# Fitting a minibinder to a B12-binding domain

The surface this binder covers centres on an exposed strand edge, flanked by helices and loops that mix hydrophobic and charged side chains. It belongs to a cobalamin B12-binding domain-containing protein from an uncultured Acetatifactor species.

Target sequence: MQRCAVDFKFLLVAINAKYIHSNPAVYSLRACAGEKLRRHVELAEYTINQPMAEILADIYARRPDAMGFSCYIWNWRLVRELLGELPKLLPDAAVWLGGPEVSYDADVILREYPQVAGIMVGEGEATFRELLDYYVNGARAAGREGEEPVAKAGSEGEEPVAGAGSGGEEPVAGAG

Starting binder sequence: MELKPAEYEKDGYRSRFEIVNERAWSLAAFDEAAGSPEPSGTLYIPRTPESPRRFADLLERRLQ

Every structure and binding outcome here is computed by a prediction model, not measured.

The binder has 64 residues, so any higher residue number belongs to the target. Its fourth strand pairs with the target's edge, with S40, T42 and Y44 making backbone hydrogen bonds to target E123, V121 and I119. Each variant is compared with the baseline, meaning the best design so far.

## Variant 1

Does E60→W loosen the binder's hold on the target? Yes, the predicted hold is reduced.

E60 sits in the binder's helix and has no consistent target contact. With tryptophan there, the binder cannot be placed reliably. Lost contacts do not explain this, though a bulky aromatic ring may suit the helix less well than a charged side chain. The starting design remains the baseline.

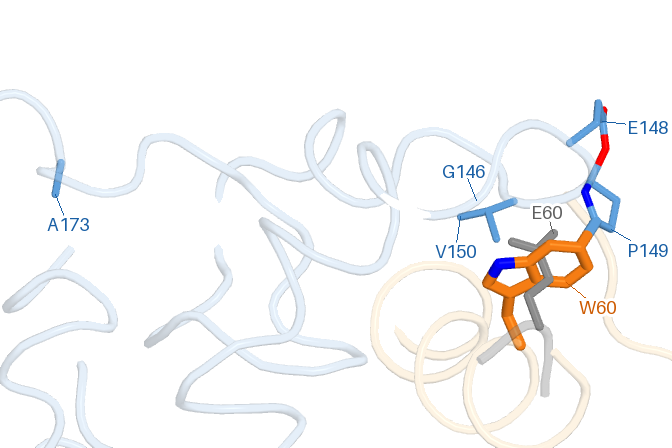
E60→W is shown with the old side chain in gray, the new one in orange, and target G146, E148, P149, V150 and A173 in blue. The close-ups each come from a single predicted structure, whose polar contacts are dashed; the text counts only contacts that most of the models share.

## Variant 2

Is the D57→S variant going to bind the target worse? Yes, it is predicted to bind worse.

D57 is another helix residue without a regular partner on the target, and the serine variant's placement is uncertain. The cause may lie within the binder, but the contacts do not reveal it. D57 stays.

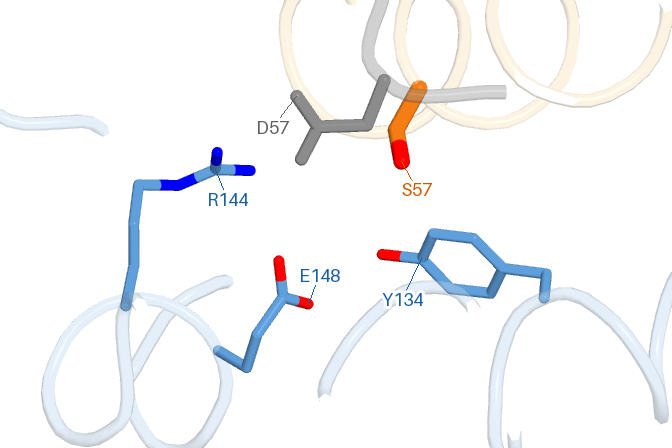
D57→S is overlaid on the earlier pose, with target Y134, R144 and E148.

## Variant 3

What binding outcome is expected from Y8→G together with E60→I? Binding is likely impaired relative to the baseline.

Y8, in the first strand, only grazes target E130, while E60 has no lasting contact. The double variant finds no dependable binding position. Glycine removes a ring and makes a strand more flexible, which could weaken the sheet, but either replacement might be responsible. Neither is kept.

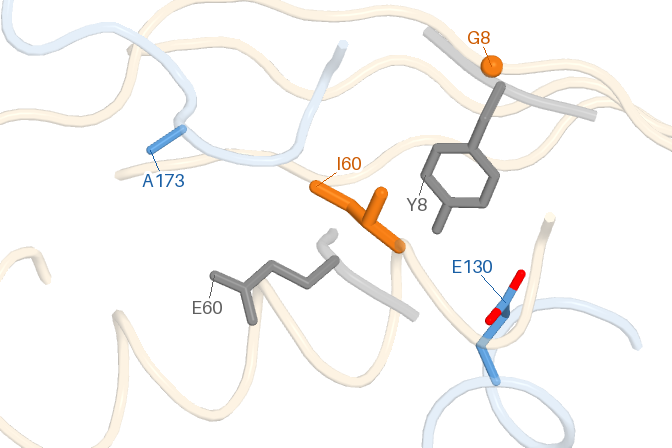
Y8→G and E60→I are overlaid on the earlier pose, with target E130 and A173.

## Variant 4

What does R61→Q do to target engagement? The prediction is little or no change.

From the helix, R61 brushes target D133, N137, G138 and A141, whereas glutamine keeps no regular contact. The binder shifts, losing the salt bridge from R62 to target E130 while bringing L43 against target W96. These changes may offset each other, and the baseline stands.

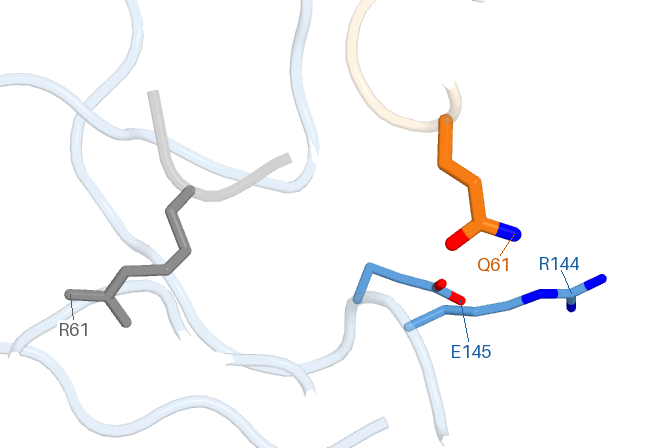
R61→Q is shown with the old binder overlaid on the new pose, beside target R144 and E145.

## Variant 5

What verdict does S40→K earn? It is neutral, with modelled binding about flat.

Lysine preserves this fourth-strand position's backbone hydrogen bond to target E123, and adds packing and a salt bridge with the same residue. As the binder moves, D11 meets target R129, F55 meets target Y134, and L43 takes over from I45 against target W96. An exposed charge pair may gain little because water already solvates both partners well. S40 is retained.

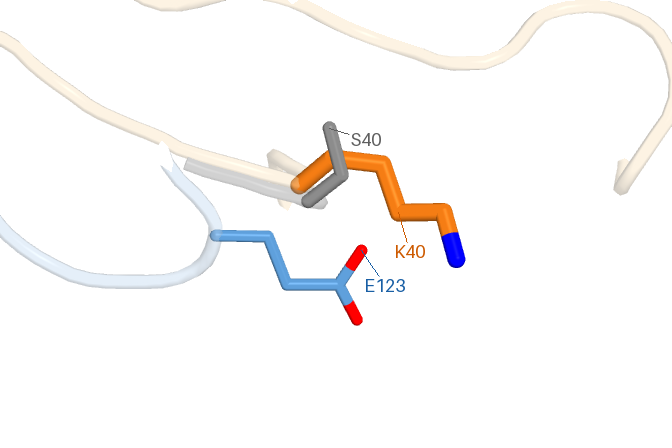
S40→K is shown beside target E123.

## Variant 6

Does the L43→V variant bind more tightly than the baseline? No, it is predicted to bind less tightly.

L43 projects from the pairing strand onto target M120 and T127. With valine, the model cannot settle on a bound arrangement. Valine is hydrophobic and suits strands, but it is shorter, which suggests that reach matters here. Leucine stays.

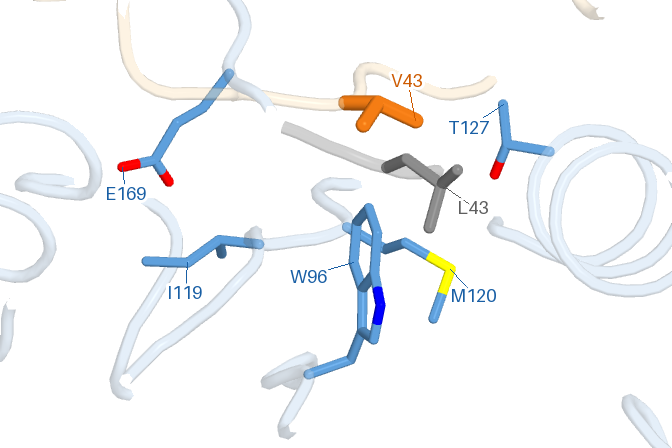
L43→V is shown with target W96, I119, M120, T127 and E169.

## Variant 7

Does L43→N reduce how well the binder holds on? Yes, the computed hold is weaker.

Leucine's packing against target M120 and T127 again gives way to an uncertain placement. Asparagine is close to leucine in size, but its amide is costly to bury without hydrogen-bond partners. Taken with valine, this suggests that the position needs both length and hydrophobicity. The baseline is unchanged.

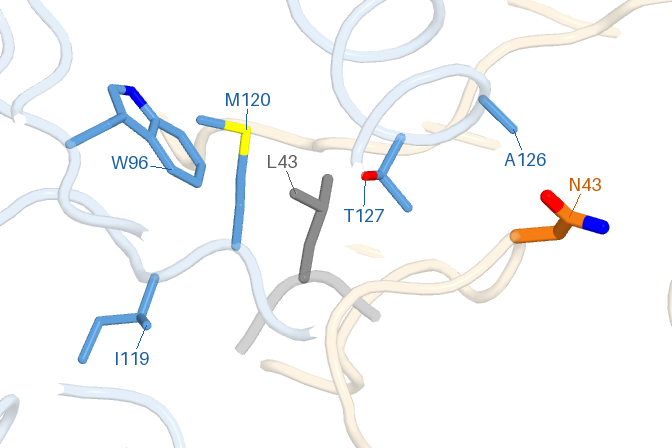
L43→N is overlaid on the earlier pose, with target W96, I119, M120, A126 and T127.

## Variant 8

Will the variant carrying L27→V and E50→D bind worse? Yes, worse binding is predicted.

L27, in the third strand, lightly touches target T127, and E50, in the helix, has no stable target contact. Shortening both leaves no trustworthy bound structure. Valine could alter packing, and aspartate generally favors helices less than glutamate, but their effects cannot be separated. Both are set aside.

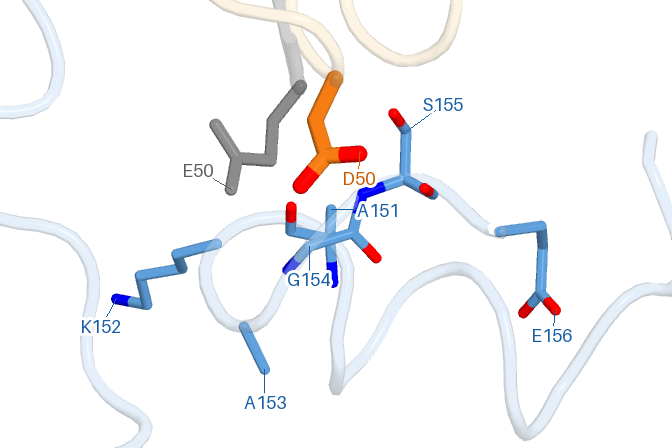
E50→D is overlaid on the earlier pose, with target residues A151 through E156.

## Variant 9

How do S15→Y and P46→R together affect engagement? The model predicts much stronger engagement.

In the second strand, S15 has no regular contact, whereas tyrosine lies against target A126 and E130. In the fourth strand, P46 rests on target L110 and A117. Arginine keeps that packing, reaches target P114, and hydrogen-bonds to the backbone of target L110, Y113 and V116. It also makes a backbone-to-backbone bond with target A117.

Proline lacks a backbone NH, so replacing it plausibly extends the strand pairing, while arginine's side chain suits a loop's exposed carbonyls. The binder also shifts, bringing K10 against target E130 and L43 against target W96 and L131. Neither replacement can be credited alone, and both enter the new baseline.

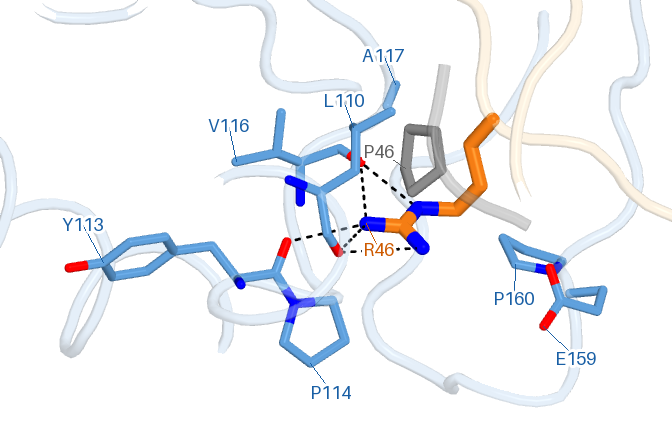
P46→R is shown with target residues including L110, Y113, P114, V116 and A117.

## Variant 10

What is the verdict on K10→S combined with F55→L? The pair is neutral, with predicted binding roughly level.

K10, in the first strand, forms salt bridges with target E130 and D133, while serine only skims E130. In the helix, F55 leans on target Y134, and leucine here has no persistent contact. The lost contacts may be dispensable, or the two replacements may have opposing effects. The pair is not adopted.

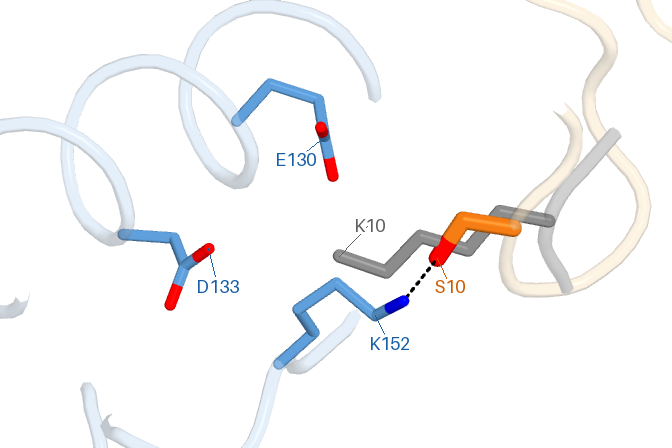
K10→S is shown with target E130, D133 and K152.

## Variant 11

Does P52→S give tighter binding than the baseline? Yes, far tighter binding is predicted.

Neither proline nor serine at this helix position contacts the target consistently, so the effect appears indirect. The binder repositions, and R54 gains hydrogen bonds to the backbone of target Y134 and Y135. Meanwhile, L58 leaves target Y134, and K10 approaches the like charge of target R129. Removing proline's backbone constraint may let the helix sit more favorably. S52 joins the baseline.

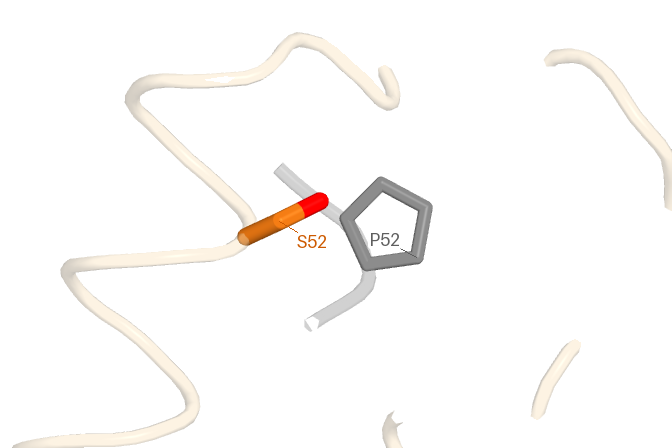
P52→S is shown with no target residue near enough to draw.

## Variant 12

Does F55→L on its own weaken the hold? No, the modelled hold becomes firmer.

Both side chains rest against target Y134, but with leucine the binder shifts and L58 gains contact with target D133. The smaller side chain may help the helix settle. Variant 10 includes this replacement without a gain, but it also carries S10 and P52, so the benefit seems to depend on context. L55 is carried forward.

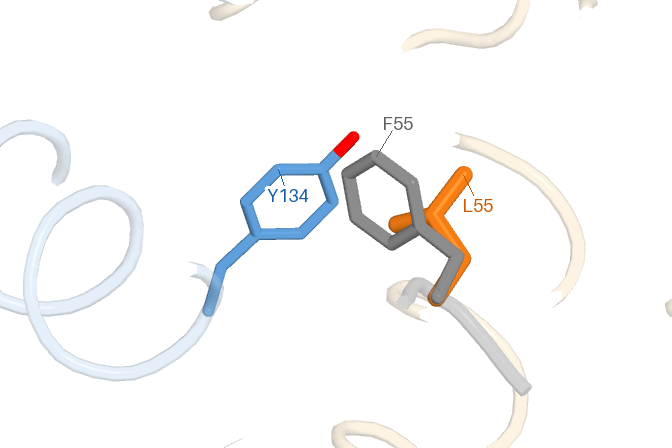
F55→L is shown beside target Y134.

## Variant 13

How is L27→A expected to compare with the baseline? Binding is likely impaired.

L27 now lies against target E130. Alanine makes only a glancing contact with target T127, and the binder moves. Leucine's length probably helps fill the space between the binder's sheet and the target's helix, which would also fit variant 8. L27 stays.

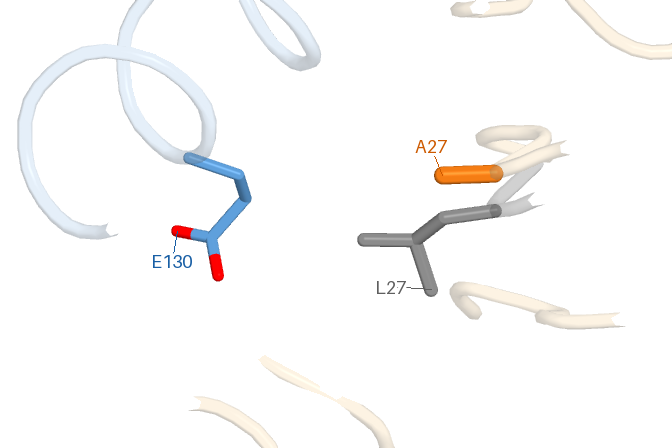
L27→A is shown beside target E130.

## Variant 14

What is the consequence of L58→F for engagement? Predicted engagement is about the same.

Leucine touches target D133 from the binder's helix, while phenylalanine spreads across target E130, D133 and Y134. Elsewhere, Y15 loses its hydrogen bond to the backbone of target A126. The broader packing may simply balance that loss, and the baseline keeps L58.

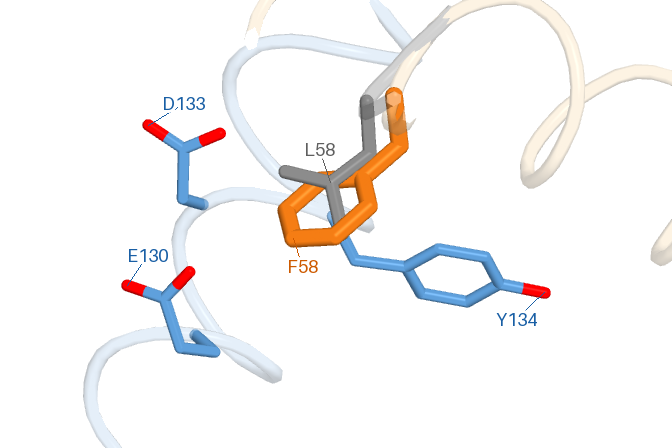
L58→F is shown with target E130, D133 and Y134.

## Variant 15

What verdict goes to G41→T with S51→L? It is strongly unfavorable, as predicted binding falls sharply.

G41, in the pairing strand, lightly contacts target V121, G122, E123 and T127. Threonine presses against target E123, G124 and T127, and hydrogen-bonds to T127 and the V121 backbone. In the helix, S51 grazes target Y134, whereas leucine sits against both A117 and Y134.

Added contacts are therefore no guarantee of improvement. Extra bulk may crowd a close fit at either position, though this pair cannot show which. Neither replacement is kept.

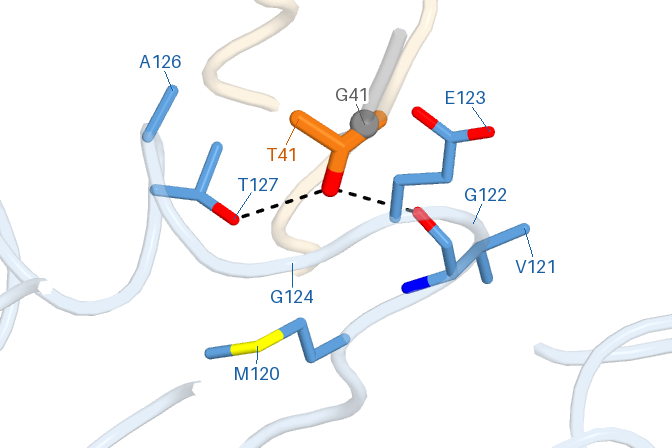
G41→T is shown with target M120 through G124, A126 and T127.

## Variant 16

Does the E50→R variant bind more tightly than the baseline? No, it is expected to bind about as tightly.

E50 has no regular target partner, while arginine reaches from the helix to target E147 as the binder shifts. That residue lies in a glycine-rich, possibly flexible stretch, where a contact may be worth little. E50 remains.

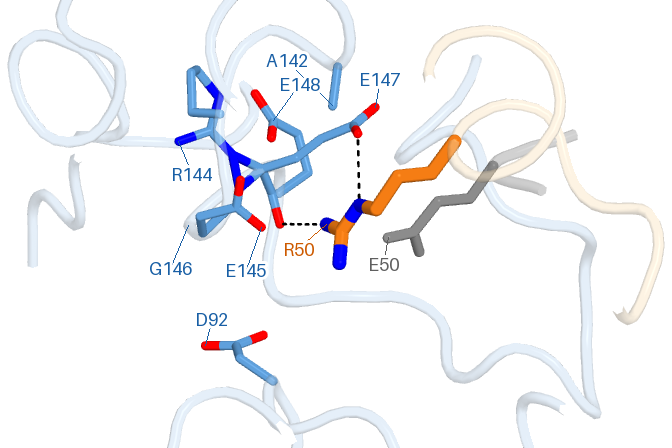
E50→R is shown with target D92, A142 and R144 through E148.

## The resulting design

The best design is variant 12, which carries S15→Y, P46→R, P52→S and F55→L. Its predicted binding is far better than that of the start, and its interface is modelled with confidence.

Final binder sequence: MELKPAEYEKDGYRYRFEIVNERAWSLAAFDEAAGSPEPSGTLYIRRTPESSRRLADLLERRLQ

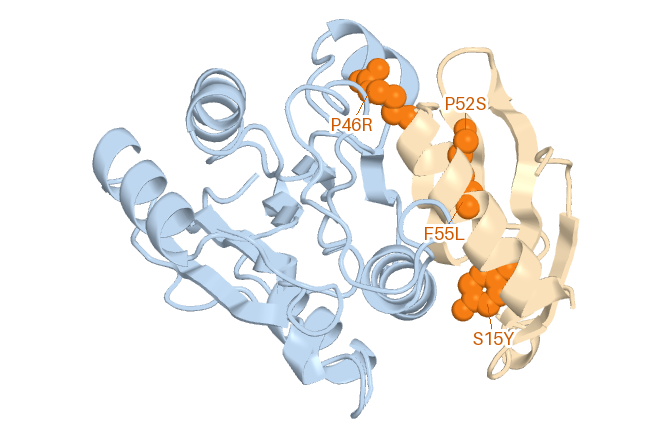
The final complex shows the target in pale blue and the binder in pale orange, with side chains that differ from the start as orange spheres.

## What this target wants from a binder

The predictions favor a strand that pairs with the target's edge through the backbone of binder positions 40, 42, 44 and 46. Position 43 needs a hydrophobic side chain with leucine's reach, to meet target W96, M120, T127 and L131, while Y44 covers target A106 and V121. Arginine at 46 and tyrosine at 15 are favored as a pair, the first bonding to the backbone around target Y113 and the second covering target A126 and E130. Leucine at 27 also rests on E130.

In the binder's helix, the predictions prefer serine to proline at 52. In that setting, R54 bonds to the backbone of target Y134 and Y135, and leucine at 55 does better than phenylalanine against Y134.

The predictions argue against shorter or polar side chains at 43, trimming L27, and enlarging G41 and S51 together. They also counsel care at D57 and E60, despite their lack of direct contacts in the starting design. Added positive charge at 40 or 50, or an aromatic ring at 58, brings new contacts but no expected gain in binding.